# Varying an antibody against organic hydroperoxide resistance protein

Our target was the organic hydroperoxide resistance protein from Alphaproteobacteria.

Target sequence: MRSRTAPYQTQVTALGGRSGAAASADGRLKLRLDGPRDPAGKGTNPEQLFAAAYAACFLSSLQRVARDEGVELAADSNVTASVGLGERLSVLLSVDLPGVAEEEAARLAAAAHRICPYSRAIRGNVEVRLSVA

Starting antibody Fv, numbered sequentially along each chain: VH: EVQLVQSGAEVKKPGSSVKVSCKASGYTFKYYDISWVRQAPGQGLEWMGEIFAYLGTTYYAQKFQGRVTITADESTSTAYMELSSLRSEDTAVYYCAREKDNTGNLAYWGQGTLVTVSS VL: NFMLTQPHSVSESPGKTVTISCTRSSGSFRFYYVQWYQQRPGSAPTTVIYRNSSRPSGVPDRFSGSIDSSSNSASLTISGLKTEDEADYYCQSYDNSTNAMVFGGGTKLTVL

Predicted complex (target, then binder):
């Protein structure tokens, strides 16, 4: 019998590393991996996958904070995650909340950064900068 | 402005428990972890644990696991640290502190609460 | 868990420069931020450096922080020493694998 609060679990297998493929056990994720500097490559890369995951998760956290504070977000509200990899990862989260004043958008973004599971997982580790449009 | 105001000094006997409060103001309480840090006379800072009220999750330093309980009451914006089975070496100033960002920077501190454990 | 090791004390004359070291026993400062706190007697600590090298508003630019990845150490450097800099200094780092904060043992700075 499964608890209603049981944590979600998923599995993805990668083959070939940065030049290869990855697929989820349930088949919902299937992708090709190529180096970012390969001009003929059409596959994605680990940095893009991290950026996609973080941007989506961060937007969900913004939606939760906004709901908790009674702020309605426009349907085209968005987050862009810019991920760099040097000796360590770095992230810029660019938040665009149409119709929300800049000061309030910054406050909501800061709160989202406190509660976002990805932000918490890299706490004290990865430089994450926030900006609002 | 962010403020953390702690309960007053306490004198306790060995084997008893103490519960120190930390009332927060000037920010949305549930969005920030509250850490507890102690400092025995003439000694360094020692992190005891933290609570993230939004999720109700707690983390404790291994040294205090089993003796410390950290709780929070969102309705009063107050965090609590309870330390049980007190010994004389638990005599210390106990601080609550709040992280400013996700770097681990404890930017805001309470005034400290002296707990004296003596027979 | 890991440990942060600091010298017990350092001293230097006013106007000079002092460096306080902080060595991490395991895990790398390459991946984990260090903070530095100043504490005067009878007061709570205050942050003088966070995120390895950033200064909070109001902290003079004569306070600086750095990381040496090859020796897995962090340094707090105070130039142009003033008598008001006499205090205890602590490094601190967070370990997200155990969700623990760790403080160094502290360094007493004496300005002679």
């Amino acid at each position: 019998m499964r608890s209603r609060t049981a944590p979600y679990q998923t599995q993805v297998t990668a083959l070939g590393g940065r030049s290869g493929a990855a697929a989820s056990a349930d088949g919902r994720l299937k992708l090709r991996l190529d180096g970012p500097r390969d001009p003929a490559g059409k596959g994605t890369n680990p940095e893009q996958l991290f950026a996609a995951a973080y941007a989506a998760c961060f937007l969900s956290s913004l939606q939760r904070v906004a709901r908790d504070e009674g702020v309605e977000l426009a349907a085209d509200s968005n987050v862009t995650a810019s991920v760099g990899l040097g000796e360590r990862l770095s992230v810029l989260l660019s938040v665009d909340l149409p119709g929300v004043a800049e000061e309030e958008a910054a406050r909501l973004a800061a709160a989202a950064h406190r509660i976002c599971p990805y932000s918490r997982a890299i706490r004290g580790n990865v430089e994450v900068r926030l900006s609002v449009a | 402005e962010v403020q953390l105001v702690q309960s007053g000094a306490e004198v306790k006997k060995p084997g008893s428990s103490v519960k120190v409060s930390c009332k927060a103001s000037g920010y949305t309480f549930k969005y920030y972890d509250i850490s507890w840090v102690r400092q025995a006379p003439g000694q360094g800072l020692e992190w005891m644990g933290e609570i993230f009220a939004y999720l109700g999750t707690t983390y404790y330093a291994q040294k205090f696991q089993g003796r410390v309980t950290i709780t929070a009451d969102e309705s009063t914006s107050t965090a609590y640290m309870e330390l049980s089975s007190l010994r004389s070496e638990d005599t210390a100033v106990y601080y609550c502190a709040r992280e400013k960002d996700n770097t681990g920077n404890l930017a805001y501190w309470g005034q400290g609460t002296l707990v004296t454990v003596s027979s | 868990n890991f440990m942060l090791t600091q010298p017990h004390s350092v001293s230097e004359s006013p106007g000079k420069t002092v460096t306080i070291s902080c060595t991490r026993s395991s895990g790398s400062f390459r991946f984990y931020y260090v903070q530095w706190y100043q504490q005067r007697p009878g007061s709570a600590p205050t942050t003088v450096i966070y995120r390895n090298s950033s200064r909070p508003s109001g902290v003079p630019d004569r306070f600086s922080g750095s990381i040496d990845s090859s020796s897995n150490s962090a340094s707090l450097t105070i130039s142009g020493l003033k008598t008001e800099d006499e205090a205890d200094y602590y490094c601190q780092s967070y370990d997200n694998s155990t969700n623990a904060m760790v403080f160094g043992g502290g360094t007493k700075l004496t300005v002679l």

Every structure and outcome here came from computer prediction, and nothing was measured in a laboratory.

## Trial 1: Heavy-chain Tyr31 and Glu99

Let's begin with phenylalanine in place of heavy-chain Tyr31 and tyrosine in place of heavy-chain Glu99. This variant was predicted to bind far worse than the starting design, which remained our reference.

Tyr31 had rested against target Val65, Ala111 and Ile115 and hydrogen-bonded to Glu69, while Glu99 had formed a salt bridge with target Arg123. The variant could not be placed reliably. Losing the hydroxyl, the charge or both may have been responsible.

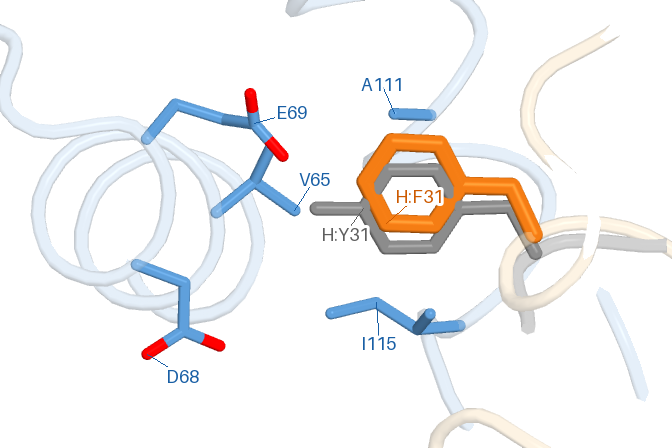
Phenylalanine (orange) in place of heavy-chain Tyr31 (gray), with target Val65, Glu69, Ala111 and Ile115 in blue. In every panel, a dashed line is a polar contact in that particular model; the text goes by what most predictions agree on, which may be fewer bonds.

## Trial 2: Heavy-chain Tyr54

With valine in place of heavy-chain Tyr54, predicted affinity declined steeply, and the reference stayed.

The tyrosine had hydrogen-bonded to target Asp68 and leaned on Ile115. No dependable binding arrangement emerged for valine, which was probably too short for that packing and had no hydroxyl to offer.

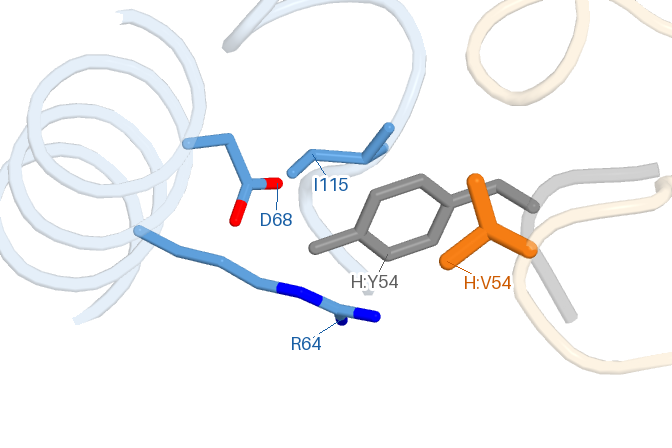
Valine in place of heavy-chain Tyr54, with target Arg64, Asp68 and Ile115.

## Trial 3: Light-chain Tyr94

Carrying glutamine in place of light-chain Tyr94, the antibody was predicted to bind worse than the reference, so the change was dropped.

Tyrosine had both packed against target Arg123 and hydrogen-bonded to it. The variant's position on the target was uncertain, but glutamine may have offered that arginine too little nonpolar surface.

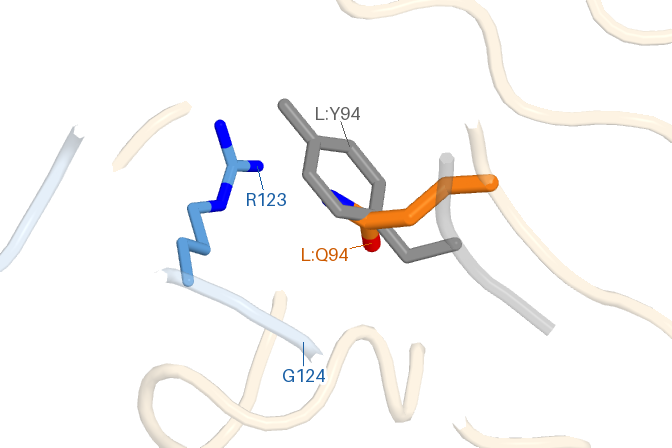
Glutamine in place of light-chain Tyr94, with target Arg123 and Gly124.

## Trial 4: Heavy-chain Phe52

With leucine in place of heavy-chain Phe52, the modelled interface became stronger, and this variant became the reference.

Phenylalanine had touched target Ile115 and Arg120, whereas leucine kept only Arg120. Heavy-chain Tyr54 gained packing against target Asp68, but heavy-chain Asp33 lost its salt bridge to target Arg123. Perhaps the smaller side chain let the loop settle better, though the contacts alone did not explain the gain.

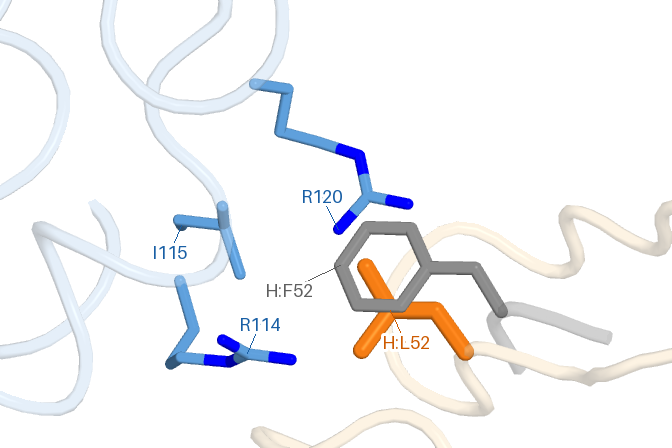
Leucine in place of heavy-chain Phe52, with target Arg114, Ile115 and Arg120.

## Trial 5: Light-chain Phe31 and Tyr33

With glutamate in place of light-chain Phe31 and arginine in place of light-chain Tyr33, computed affinity turned out lower. Neither change was kept.

Phe31 had only grazed the target, and glutamate made a backbone hydrogen bond to target Asn125. Tyr33 had packed against target Gly124 and Asn125 and bonded to the backbones of Gly124 and Glu127. Arginine lost those contacts and brought its positive charge near target Arg88. That was a plausible cause, although the changes were not separated.

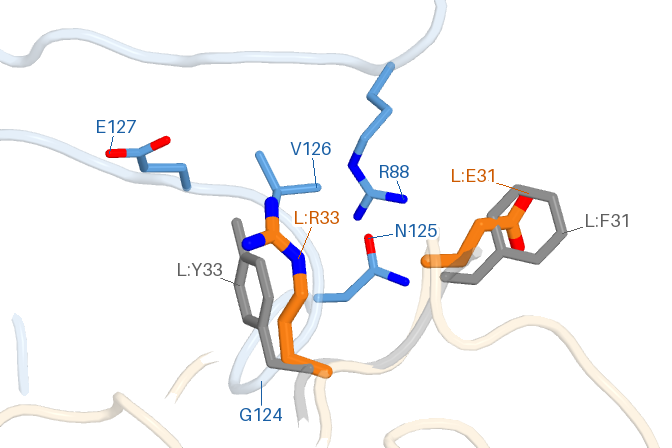
Glutamate and arginine in place of light-chain Phe31 and Tyr33, with target Arg88 and Gly124 through Glu127.

## Trial 6: Heavy-chain Leu55 and light-chain Tyr94

Next came aspartate in place of heavy-chain Leu55 and tryptophan in place of light-chain Tyr94. The variant was predicted to bind less strongly than the reference and was set aside.

Leucine had brushed target Arg64, Ile115 and Arg120, while aspartate barely reached target Met1. Tryptophan still lay against target Arg123 but lacked tyrosine's hydrogen bond, and heavy-chain Asn102 stopped packing against that arginine. Either change could have been the costly one.

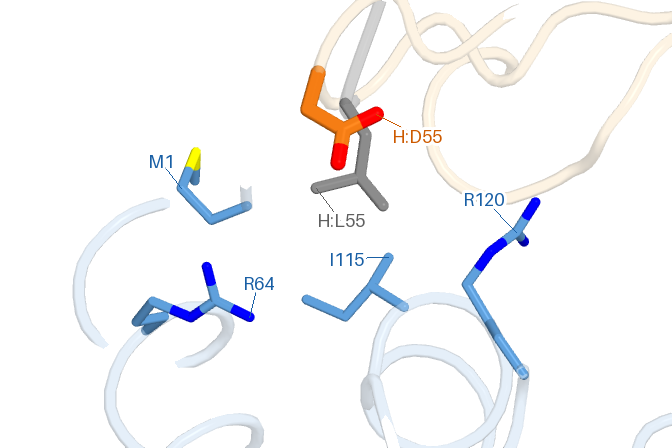
Aspartate in place of heavy-chain Leu55, with target Met1, Arg64, Ile115 and Arg120.

## Trial 7: Heavy-chain Asp33 and light-chain Arg30

For the variant with valine in place of heavy-chain Asp33 and tryptophan in place of light-chain Arg30, predicted binding was worse. The reference stood.

Consider the trade. Tryptophan preserved a backbone hydrogen bond to target Arg88 and added packing against Glu87 and Arg88. Valine, however, gave up aspartate's salt bridges to target Arg114 and Arg120 and made little contact. The lost charge pairing probably outweighed the new packing.

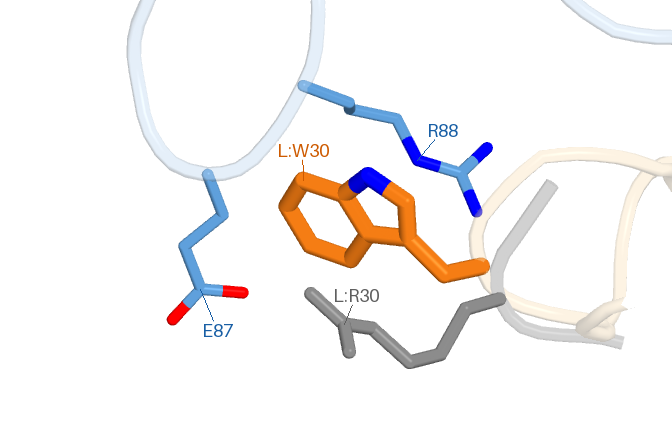
Tryptophan in place of light-chain Arg30, with target Glu87 and Arg88.

## Trial 8: Light-chain Tyr94

With arginine in place of light-chain Tyr94, predicted affinity held roughly steady, and the reference kept its tyrosine.

Arginine maintained the packing against target Arg123 but exchanged a hydrogen bond for an encounter between like charges. That target residue lost its salt bridge with heavy-chain Glu99, gained one with heavy-chain Asp33, and hydrogen-bonded to light-chain Asn99. These shifts may have roughly cancelled.

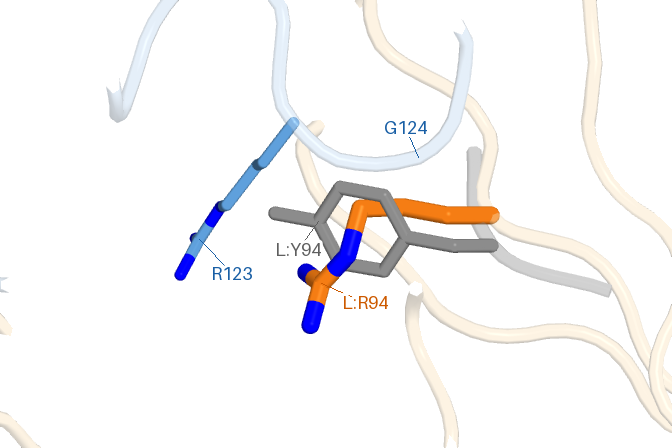
Arginine in place of light-chain Tyr94, with target Arg123 and Gly124.

## Trial 9: Light-chain Phe31

Carrying isoleucine in place of light-chain Phe31, the antibody was expected to bind much like the reference, which stayed.

Where phenylalanine had skimmed the surface, isoleucine packed against target Asn125 and made a backbone hydrogen bond to Arg88. Heavy-chain Asp33 also regained its salt bridge to target Arg123. Notice that extra contacts did not guarantee a better prediction.

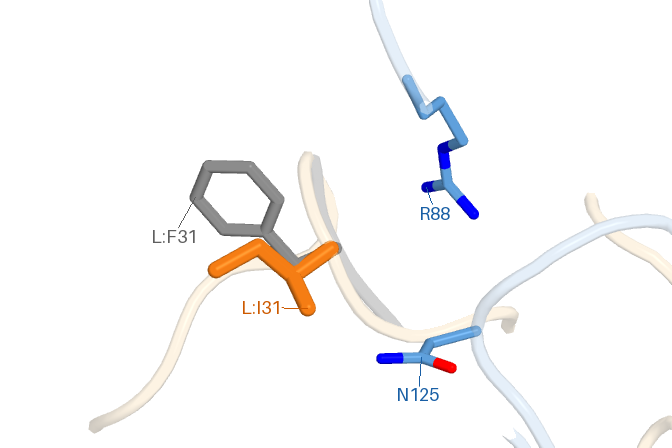
Isoleucine in place of light-chain Phe31, with target Arg88 and Asn125.

## Trial 10: Heavy-chain Tyr31

With lysine in place of heavy-chain Tyr31, the modelled interface became far weaker, and the change was discarded.

Tyrosine had nestled against target Val65, Glu69 and Ala111 and hydrogen-bonded to Glu69. You might expect lysine to pair with that glutamate, yet no reliable complex emerged. This helical patch seemed to prefer a ring with a polar tip.

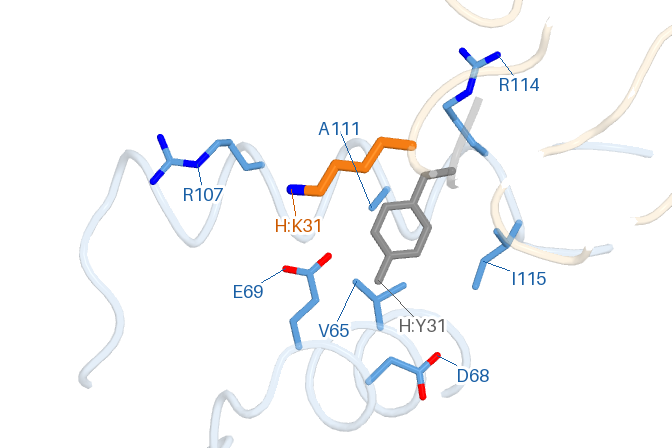
Lysine in place of heavy-chain Tyr31, with target Val65, Asp68, Glu69, Ala111 and Ile115.

## Trial 11: Heavy-chain Leu55 and light-chain Tyr33

With tyrosine in place of heavy-chain Leu55 and phenylalanine in place of light-chain Tyr33, computed affinity turned out higher. Both changes entered the reference.

Leucine had hardly engaged, but tyrosine packed against target Ile115 and hydrogen-bonded to its backbone and to Arg64. Phenylalanine lost the bond to the backbone of target Glu127, yet kept the backbone pairing with Gly124 and lay along Gly124 through Glu127. Salt bridges also formed from heavy-chain Lys30 and Asp33 to target Asp68 and Arg123, respectively. The new tyrosine's reach may have helped, but we could credit only the pair.

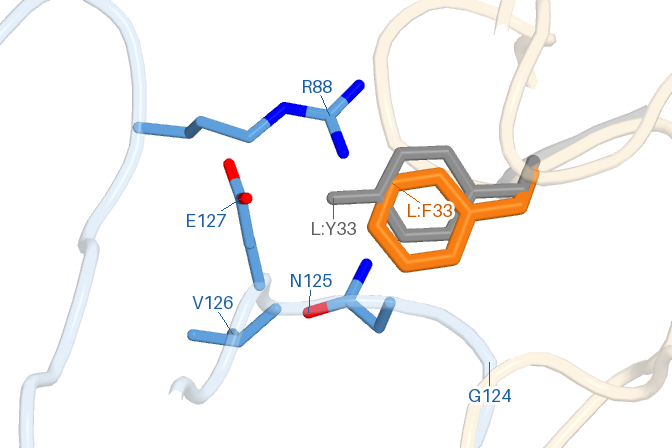
Phenylalanine in place of light-chain Tyr33, with target Arg88 and Gly124 through Glu127.

## Trial 12: Light-chain Tyr94

Then came leucine in place of light-chain Tyr94. The variant was predicted to bind about as strongly as the reference and was not adopted.

Leucine packed against target Arg123 without tyrosine's hydrogen bond, while light-chain Asn99 supplied one. Recall glutamine and arginine here: together, these variants suggested that enough hydrocarbon surface mattered more than the hydroxyl.

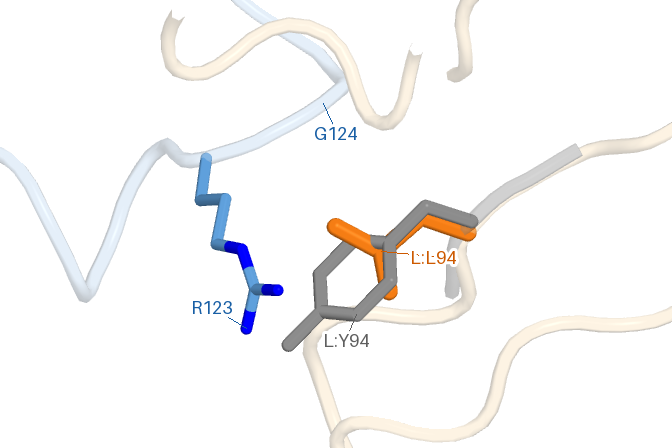
Leucine in place of light-chain Tyr94, with target Arg123 and Gly124.

## Trial 13: Heavy-chain Tyr32 and Asp33

For the variant with glutamate in place of heavy-chain Tyr32 and phenylalanine in place of heavy-chain Asp33, predicted binding was far worse. The reference was retained.

Glutamate replaced tyrosine's packing against target Arg114 with a salt bridge. Phenylalanine merely rested against target Arg123, where aspartate had paired with Arg114, Arg120 and Arg123. An acid next door apparently could not stand in for Asp33, although losing Tyr32 may also have hurt.

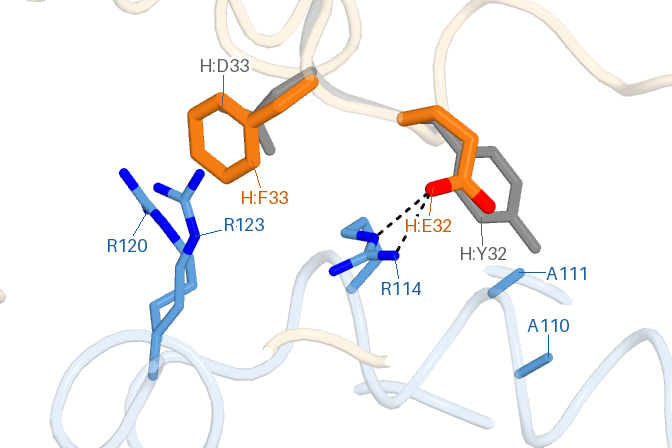
Glutamate and phenylalanine in place of heavy-chain Tyr32 and Asp33, with target Arg114, Arg120 and Arg123.

## Trial 14: Light-chain Phe31 and Tyr32

With serine in place of light-chain Phe31 and asparagine in place of light-chain Tyr32, predicted affinity improved, giving us a new reference.

Both rings had made only glancing contact with target Arg88, Gly124 and Asn125. Serine added a backbone hydrogen bond to Asn125, while asparagine remained peripheral. Small polar residues may have suited this edge, but glutamate had made the same bond in trial 5, so the contacts left the gain largely unexplained.

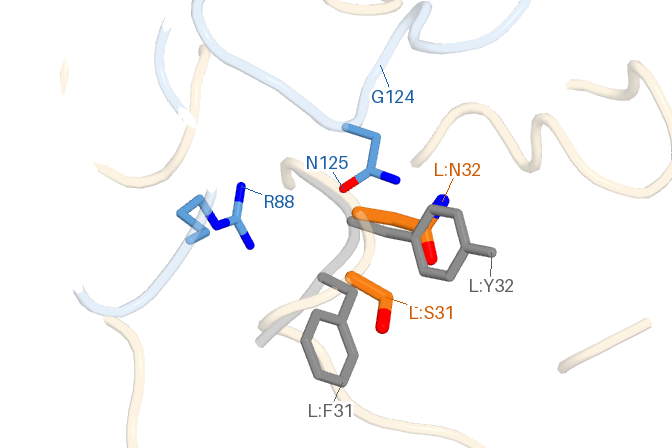
Serine and asparagine in place of light-chain Phe31 and Tyr32, with target Arg88, Gly124 and Asn125.

## Trial 15: Heavy-chain Glu50 and Asn102

Carrying valine in place of heavy-chain Glu50 and glutamine in place of heavy-chain Asn102, the antibody was predicted to bind far worse than the reference. Both changes were rejected.

Glu50 had formed a salt bridge with target Arg123, whereas valine found no lasting contact. Glutamine preserved asparagine's packing and its backbone pairing with target Gly124, but its other hydrogen bonds moved from target Arg114 and Ser119 to His113 and Arg123. The missing charge, the longer amide or both could have been to blame.

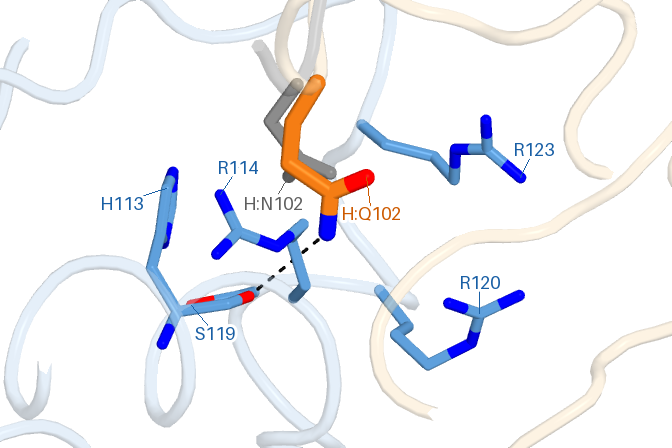
Glutamine in place of heavy-chain Asn102, with target His113, Arg114, Ser119 and Arg123.

## What the predictions favored

The best design was the reference from trial 14, predicted to bind far better than the start. It carried heavy-chain Leu52 and Tyr55 with light-chain Ser31, Asn32 and Phe33.

Final sequence: VH: EVQLVQSGAEVKKPGSSVKVSCKASGYTFKYYDISWVRQAPGQGLEWMGEILAYYGTTYYAQKFQGRVTITADESTSTAYMELSSLRSEDTAVYYCAREKDNTGNLAYWGQGTLVTVSS VL: NFMLTQPHSVSESPGKTVTISCTRSSGSFRSNFVQWYQQRPGSAPTTVIYRNSSRPSGVPDRFSGSIDSSSNSASLTISGLKTEDEADYYCQSYDNSTNAMVFGGGTKLTVL

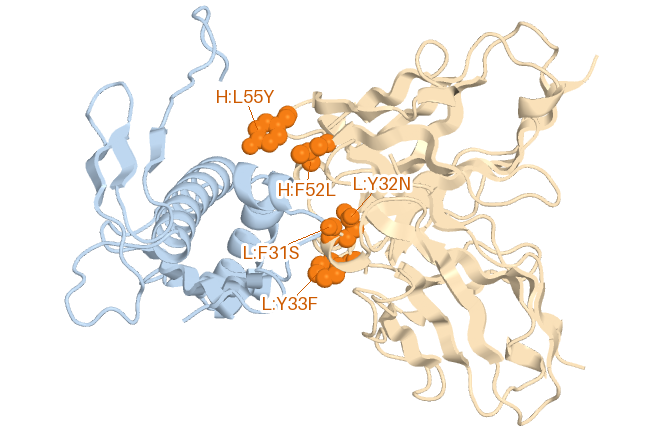
The final complex, with the target pale blue, the antibody pale orange and side chains that differ from the start as orange spheres.

So what should you take away? The predictions favored acids at heavy-chain 33, 50 and 99, facing the cluster of target Arg114, Arg120 and Arg123, with heavy-chain Asn102 alongside. Every variant lacking one of these fared worse, though each carried a second change.

Against the target helices around Arg64, Asp68, Glu69 and Ile115, they favored tyrosines that could both pack and hydrogen-bond, at heavy-chain 31, 54 and probably 55. Leucine was preferred to phenylalanine at heavy-chain 52.

They also favored a ring at light-chain 33 along the target's Gly124 loop and, as a pair, small polar residues at light-chain 31 and 32. Light-chain 94 accepted tyrosine, leucine or arginine against target Arg123.

They argued against removing those acids, giving up the tyrosines at heavy-chain 31 or 54, putting glutamine at light-chain 94 and, less certainly, placing a positive charge at light-chain 33 beside target Arg88.